Sequence variants of a nanobody against a bacterial antibiotic biosynthesis monooxygenase

The target was a bacterial antibiotic biosynthesis monooxygenase: MSGEYVKKSYYAVIFTSTRNEEDEGYAEMAEEMEQLARQQEGFISMDTAQGPTNITVCYWTSLEAISAWKHQVRHRQAQKLGKSKWYRDYSVKVCRVEKDYSFRFEK

The starting nanobody, numbered sequentially along its chain, was: ELQLVESGGGLVQAGGSLTVSCAASGRGSYISRMGWSRQAPGKERELVAGIINNAITYYADSVKGRFTISRDNAKNTLYLQMNSLKPEDTAMYYCAAGLRVYGYRFRLSDYDYWGQGTQVTVSG

This is the structural model for those sequences.
């Protein structure tokens, strides 16, 4: 009894950031962007860790999908606002996933 | 509590087509992973199709090219279109959902919620 693994190249975009002390409106825009990203062609899934340093990893089926998301009108507006208002610093890494494996413990 | 209710099963002649549906209701968390399993009498349950978001799909070799999984996120409904049905496809079909994506594997253990099933019987 087992399913099959999907073995196909896919991509991760790793966004790491810290925010300014005053970040009014950030949470609402972040939620809007998450919902919009889920609607983009090629979007697979997202993992987020919040803290003094925020890390969001979005997974995509192709580099073309990543590029389309980068240039999406509402996302570009959020990027501008982030640069001018919310982020103290950030970095972006675009990676191809070479291997994956995972395990889920039964509880 | 998330509930999954299947429908659309029935009796169909070999070579025919059938669509089974699954309505998801309950708690409001986004359902990232959905799928269909089946179990024939005396057989182990097997995952026949899976979907992550609307981007990654999986089909068991036995149904590839004949079955199509899709979902309507607005209605929170999962579909399995079954074409070119064979007597070997006779089984109870179960809808499944998982709230987290642990990777892009498609295993029965990756699903947290299961429906009660809908019977598909292929004669001839």
């Amino acid at each position: 009894m087992s399913g099959e693994y999907v073995k196909k190249s896919y991509y991760a975009v790793i966004f790491t950031s810290t925010r300014n002390e005053e970040d009014e409106g950030y949470a609402e825009m972040a939620e809007e962007m998450e919902q919009l990203a889920r609607q983009q062609e090629g979007f697979i899934s997202m993992d987020t860790a919040q803290g003094p340093t925020n890390i969001t990893v979005c997974y995509w089926t192709s580099l073309e999908a990543i590029s389309a998301w980068k240039h999406q009108v509402r996302h570009r507006q959020a990027q501008k606002l982030g640069k001018s208002k919310w982020y103290r610093d950030y970095s972006v890494k675009v990676c191809r996933v070479e291997k994956d494996y995972s395990f889920r413990f039964e509880k | 509590e998330l509930q999954l209710v299947e429908s659309g099963g029935g009796l169909v002649q070999a070579g025919g087509s059938l669509t089974v549906s699954c309505a998801a209701s309950g708690r409001g968390s986004y359902i990232s992973r959905m799928g269909w399993s089946r179990q024939a009498p005396g057989k182990e349950r097997e995952l026949v199709a899976g979907i992550i978001n609307n981007a990654i799909t999986y089909y068991a070799d036995s149904v590839k090219g004949r079955f199509t999984i899709s979902r309507d996120n607005a209605k929170n409904t999962l579909y399995l279109q079954m074409n070119s049905l064979k007597p070997e496809d006779t089984a109870m079909y179960y809808c499944a959902a998982g709230l987290r994506v642990y990777g892009y594997r498609f295993r029965l253990s990756d699903y947290d919620y299961w429906g009660q099933g809908t019977q598909v019987t292929v004669s001839g």

All structures and outcomes came from comparing computed models of the interface, and none was measured.

The first trial combined the binder mutations Y58F in CDR2 and R105P in CDR3. The starting design had no reliable pose, so neither old residue had assignable contacts. The variant was predicted to underperform it, and the start remained the parent sequence, on which the next mutations were built. The variant could not be placed reliably either, leaving the effects of the lost hydroxyl and the proline unresolved.

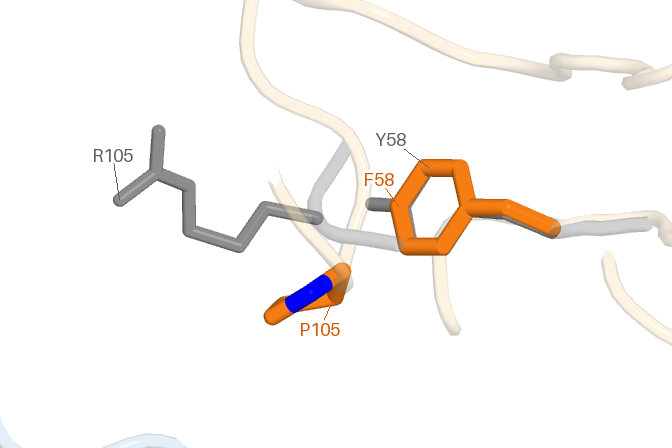
Y58F and R105P, with the old binder laid onto the new pose, old side chains gray and new ones orange; target residues, blue in close-ups, are too distant to appear here. In every panel, a dashed line is a polar contact in that particular model; the text counts only contacts that most of the models share.

The second trial made R105W, replacing the same unplaced arginine with a large aromatic. Taken alone, this variant was expected to bind about as tightly as the parent sequence, and it was not kept. The tryptophan did settle against target G3, E4, Y5 and Y101, suggesting a surface that could accommodate a broad ring.

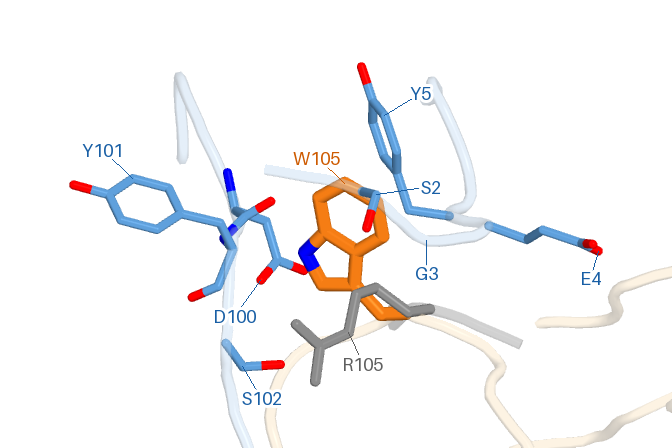
R105W with target S2 through Y5 and D100 through S102.

D110Y exchanged a CDR3 aspartate, whose partners were also unknown, for tyrosine. The mutation weakened predicted affinity relative to the parent sequence. No dependable pose emerged to show whether the lost charge or the added bulk mattered.

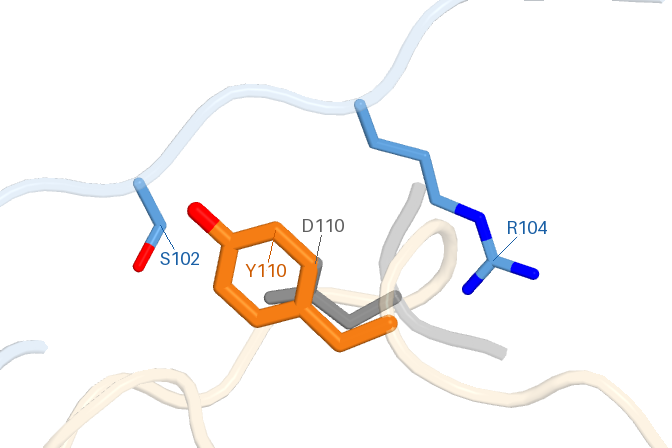
D110Y with target S102 and R104.

Next came Y104D with D110W, removing a ring at one CDR3 position and adding one at another, neither with defined contacts. The pair disfavored modelled binding and was dropped. Its placement was too uncertain to support a structural explanation.

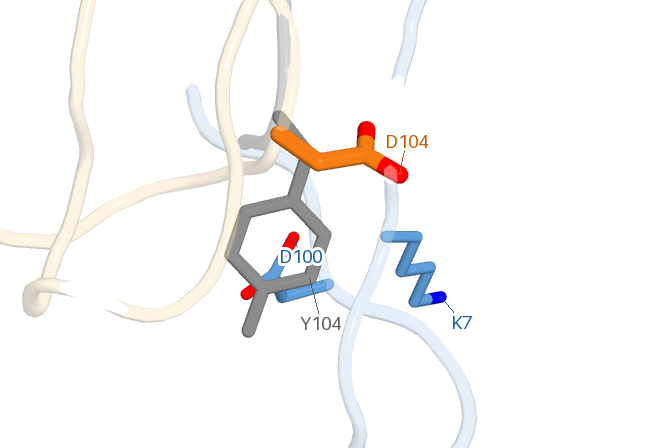
Y104D with target K7 and D100, the old binder laid onto the new pose.

Y58A cut the CDR2 tyrosine, still without assignable partners, back to a methyl group. This binder was predicted to outperform the parent sequence and took its place. It had a defined pose, with A58 resting against target E4 and Y5. The ring may have obstructed a close approach to the target's N-terminal stretch, which would fit the earlier trial that retained a ring as phenylalanine, although proline confounded that result.

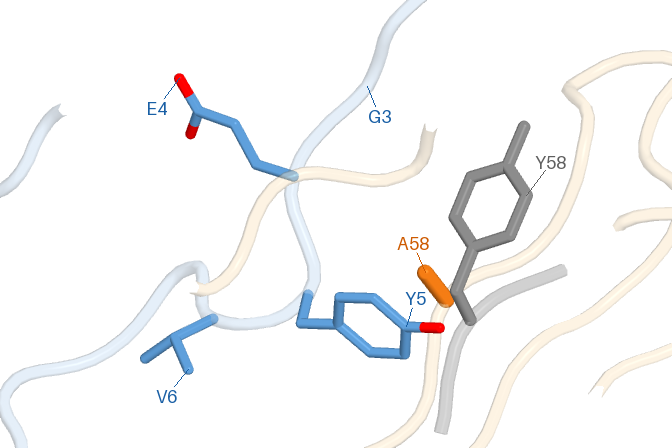
Y58A with target G3, E4, Y5 and V6.

The sixth trial paired Y104L with R105W in CDR3. Y104 had lain against target Y10 and I44 and hydrogen-bonded to S45, while R105 formed a salt bridge with target E4. The double variant was expected to bind more tightly than the parent sequence, and both mutations were carried forward.

The pose shifted. L104 contacted target Y5 and Y10, and W105 covered target G3, E4 and Y5 and hydrogen-bonded to D100. Main-chain hydrogen bonds joined binder L104 to target V6 and binder F106 to target E4, resembling a short strand pairing. Binder I52, I56 and A58 left target Y5, while I56 reached target K8 and the binder's Y102 backbone bonded to target S102. The smaller leucine may have let the backbones meet, but the gain could not be assigned to either mutation, since R105W alone had been tested only before Y58A.

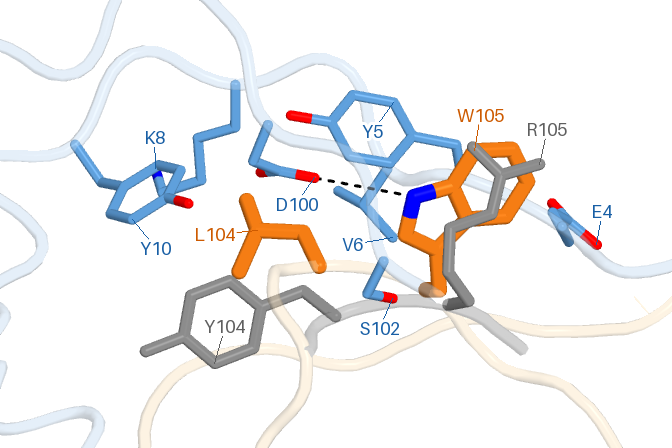
Y104L and R105W with target E4, Y5, V6, K8, Y10, D100 and S102.

R33N replaced a CDR1 arginine that had no persistent contact with the target. It improved predicted affinity and joined the parent sequence. The asparagine had no regular partner either, but binder L104 gained packing against target V6 and K8, binder Y102 traded its hydrogen bond to target S102 for packing, and W105 lost a hydrogen bond to the target's D100 side chain. The benefit was presumably indirect, perhaps because a shorter, neutral neighbor let CDR3 settle differently.

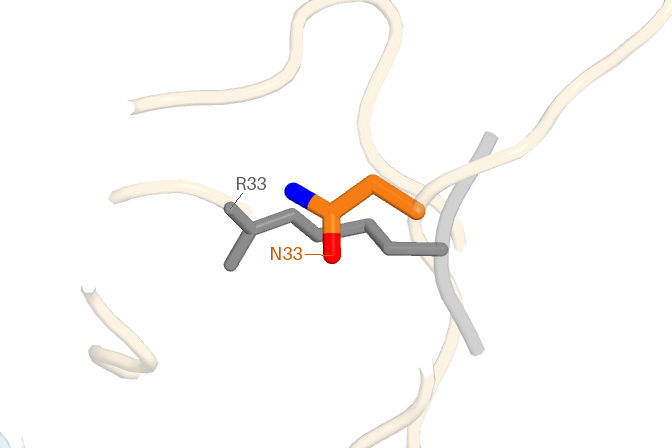
R33N, with no target residue near enough to be drawn.

A55G removed the CDR2 methyl group that rested on target I44. The mutation strongly disfavored computed binding and was discarded. The variant had no trustworthy pose. Glycine plausibly cost a small hydrophobic contact while also making the loop more flexible.

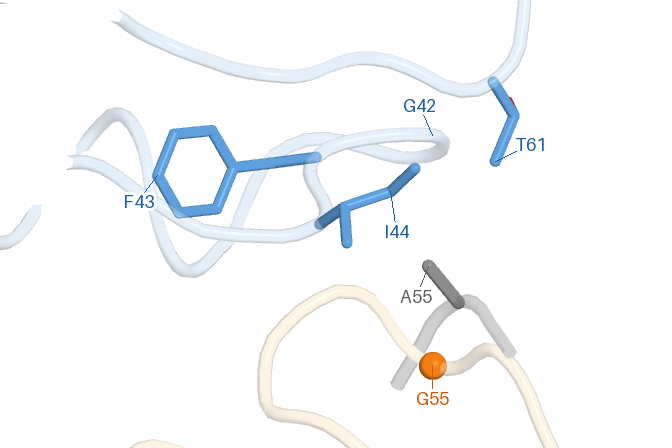
A55G laid onto the earlier design's pose, with target G42, F43, I44 and T61.

L104A shortened the CDR3 leucine that sat among target Y5, V6, K8 and Y10, its backbone bonded to target V6 and D100. The binder was predicted to fall far short of the parent sequence. Alanine only grazed target D100, and binder A55, I56 and W105 lost their packing on target I44, V6 and G3, respectively. The leucine's nonpolar bulk therefore seemed to anchor contacts in both loops.

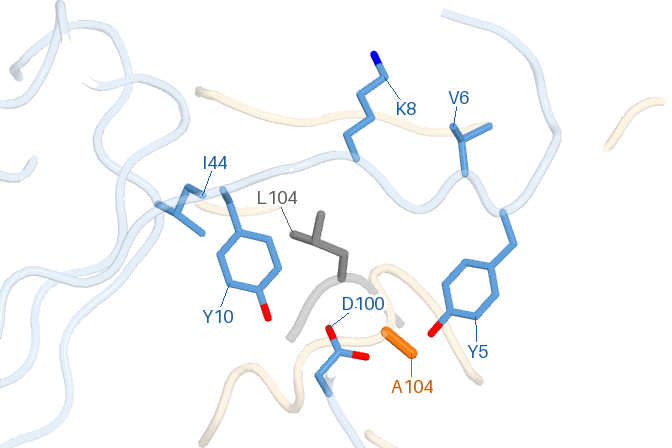
L104A with target Y5, V6, K8, Y10, I44 and D100.

D112M replaced the CDR3 aspartate that formed a salt bridge with target R104. On its own, this mutation was expected to leave binding much weaker than in the parent sequence. Methionine still lay against the arginine but could not complement its charge, the likeliest cause. Binder A55 also lost target I44, and a new salt bridge between binder R100 and target D47 evidently did not compensate.

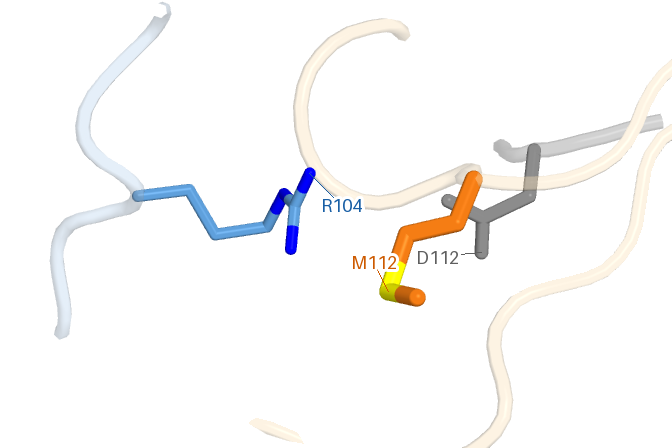
D112M with target R104.

The next trial joined S32T in CDR1 to G103A in CDR3. The serine had just brushed target I44 and S45, and the glycine target Y10 and D100. Together the mutations sharply weakened predicted affinity. Both new residues remained marginal contacts, yet binder I56, Y102 and L104 lost packing on target K8, S102 and Y5, respectively, while salt bridges formed elsewhere. CDR3 may have needed a backbone shape that favors glycine, though the threonine could also have been responsible.

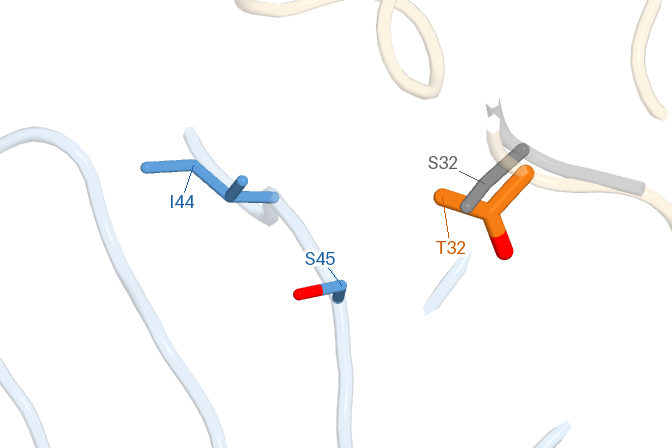
S32T with target I44 and S45.

A55H put an imidazole in place of the CDR2 alanine's small contact with target I44. It heavily disfavored modelled binding relative to the parent sequence. Histidine only skimmed target Q39, Q40 and E41. Nearby, binder N53 lost its hydrogen bond to the backbone of target R38 and gained one to that of I44, and binder I56 left target K8 and met T61. The ring apparently did not fit where the methyl had, displacing the loop.

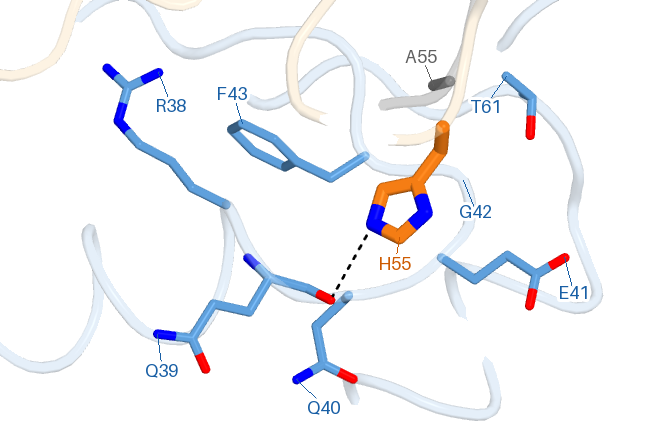
A55H with target R38 through F43 and T61.

A55F was then combined with R107S. The alanine had contacted target I44, while R107 in CDR3 lay against target G3 and hydrogen-bonded to S102. This binder was predicted to underperform the parent sequence by a wide margin. F55 rested on target E41, and S107 found no lasting partner. Binder N53 switched partners as it had with histidine, and binder I52 lost target I44. Crowding at position 55 again seemed likely, but its cost could not be separated from that of losing the arginine.

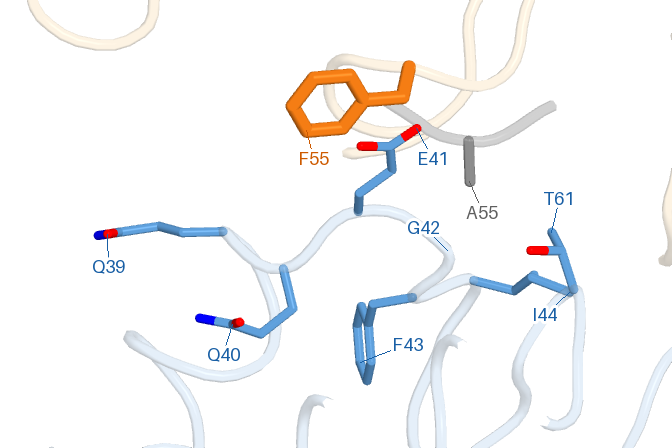
A55F with target Q39 through I44 and T61.

S109Q lengthened a CDR3 serine that made only glancing contact with target R104. By prediction, the variant might well bind as tightly as the parent sequence, which was retained. Glutamine lightly touched target S2 and R104, as might be expected at a rim position with room for a longer polar side chain.

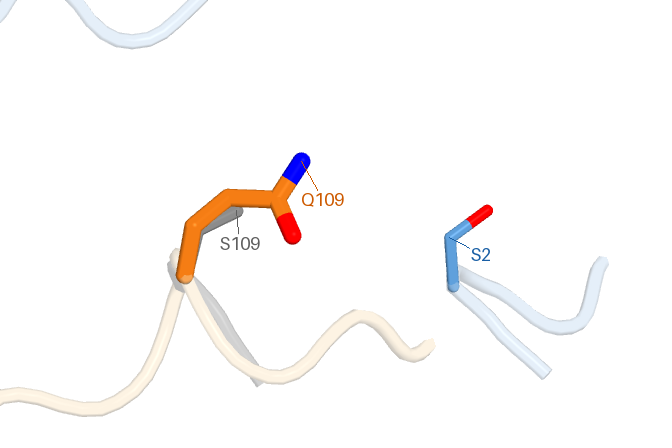
S109Q with target S2.

A55I placed a larger, branched aliphatic group at the CDR2 contact with target I44. It greatly reduced computed affinity. Isoleucine lay against target G42 instead, and despite some new contacts elsewhere, binder I56 lost target K8 and binder L104 lost packing on target V6 and K8. Even beside a hydrophobic target residue, fit appeared to matter more than added hydrophobicity.

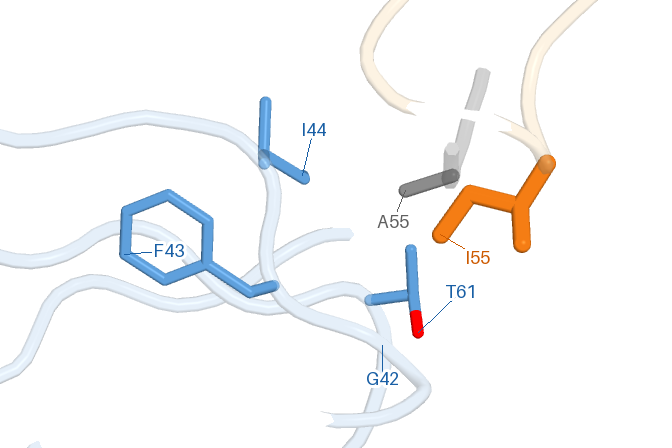
A55I with target G42, F43, I44 and T61.

R107K and D110P were made together in CDR3. R107 had touched target G3 and hydrogen-bonded to S102, and the backbone of D110 had bonded to target R104. The pair strongly disfavored predicted binding. Lysine lay against target Y5 and proline against target R104, with neither hydrogen bond preserved, and binder A55, I56 and L104 all lost some packing. Lysine lacks arginine's planar array of donors and proline restricts the backbone, so either could have unsettled the loop.

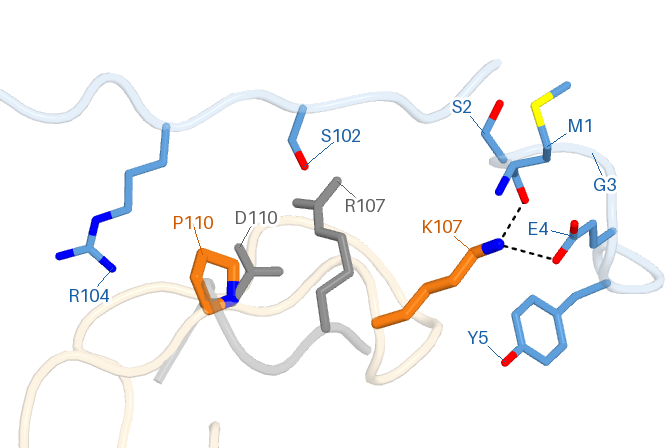
R107K and D110P with target M1 through Y5, S102 and R104.

N53D changed the CDR2 asparagine that hydrogen-bonded to the backbone of target R38 and F43. The binder was predicted to perform far below the parent sequence, and it could no longer be placed with confidence. Aspartate has nearly the same shape but lacks the amide donor, so it probably presented a negative charge to backbone carbonyls that it could not satisfy.

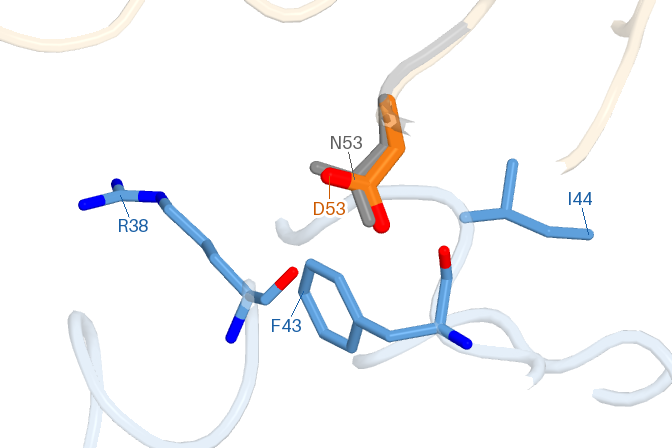
N53D laid onto the earlier design's pose, with target R38, F43 and I44.

L104F with D112K altered both the CDR3 leucine nestled among target Y5, V6, K8 and Y10 and the aspartate paired with target R104. The variant was expected to bind much less tightly than the parent sequence and yielded no reliable pose. Lysine may have repelled the target arginine, and phenylalanine may have fitted the leucine's site poorly, but neither effect was isolated.

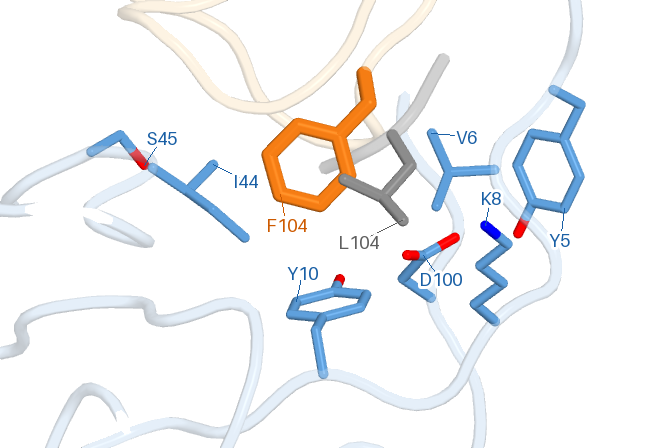
L104F with target Y5, V6, K8, Y10, I44, S45 and D100.

The best design overall came from the seventh trial and carried R33N, Y58A, Y104L and R105W. It was predicted to bind far better than the start, with moderate confidence in its interface.

Its sequence was: ELQLVESGGGLVQAGGSLTVSCAASGRGSYISNMGWSRQAPGKERELVAGIINNAITAYADSVKGRFTISRDNAKNTLYLQMNSLKPEDTAMYYCAAGLRVYGLWFRLSDYDYWGQGTQVTVSG

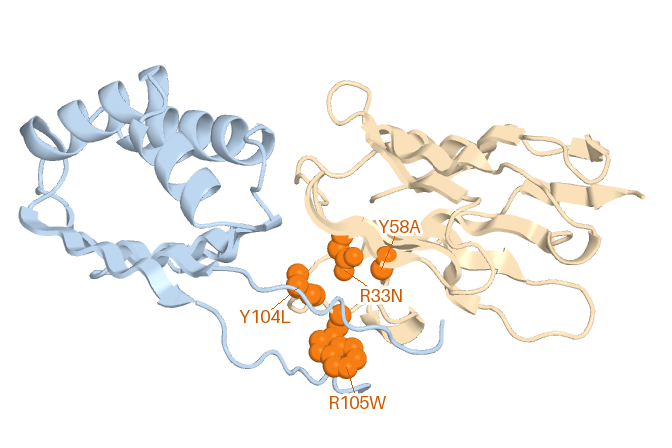
The whole final complex, with the target pale blue, the binder pale orange and the side chains that differ from the start as orange spheres.

Against this target, the predictions favored a CDR3 running along the target's N-terminal stretch, with the backbones of binder L104 and F106 bonded to target V6 and E4. The preferred side chains were a medium-sized aliphatic at 104, among target Y5, V6, K8 and Y10, and alongside it a broad aromatic at 105, over target G3 to Y5. Polar contacts completed the loop, with binder R107 bonded to target S102, and the D110 backbone and an acidic residue at 112 engaging target R104.

In CDR2, the models favored an amide at 53 for the backbone of target R38 and F43, and nonpolar I52, A55 and I56 around target I44, with alanine preferred to every alternative tried at 55. Alanine was also preferred to tyrosine at 58, and asparagine to arginine at 33 in CDR1, while 109 tolerated glutamine. The predictions argued against shrinking or enlarging binder residue 55, truncating 104, putting an acid at 53 or removing the one at 112. Less certainly, because these came only in pairs, they also argued against replacing binder G103 or R107, or introducing proline at 105 or 110.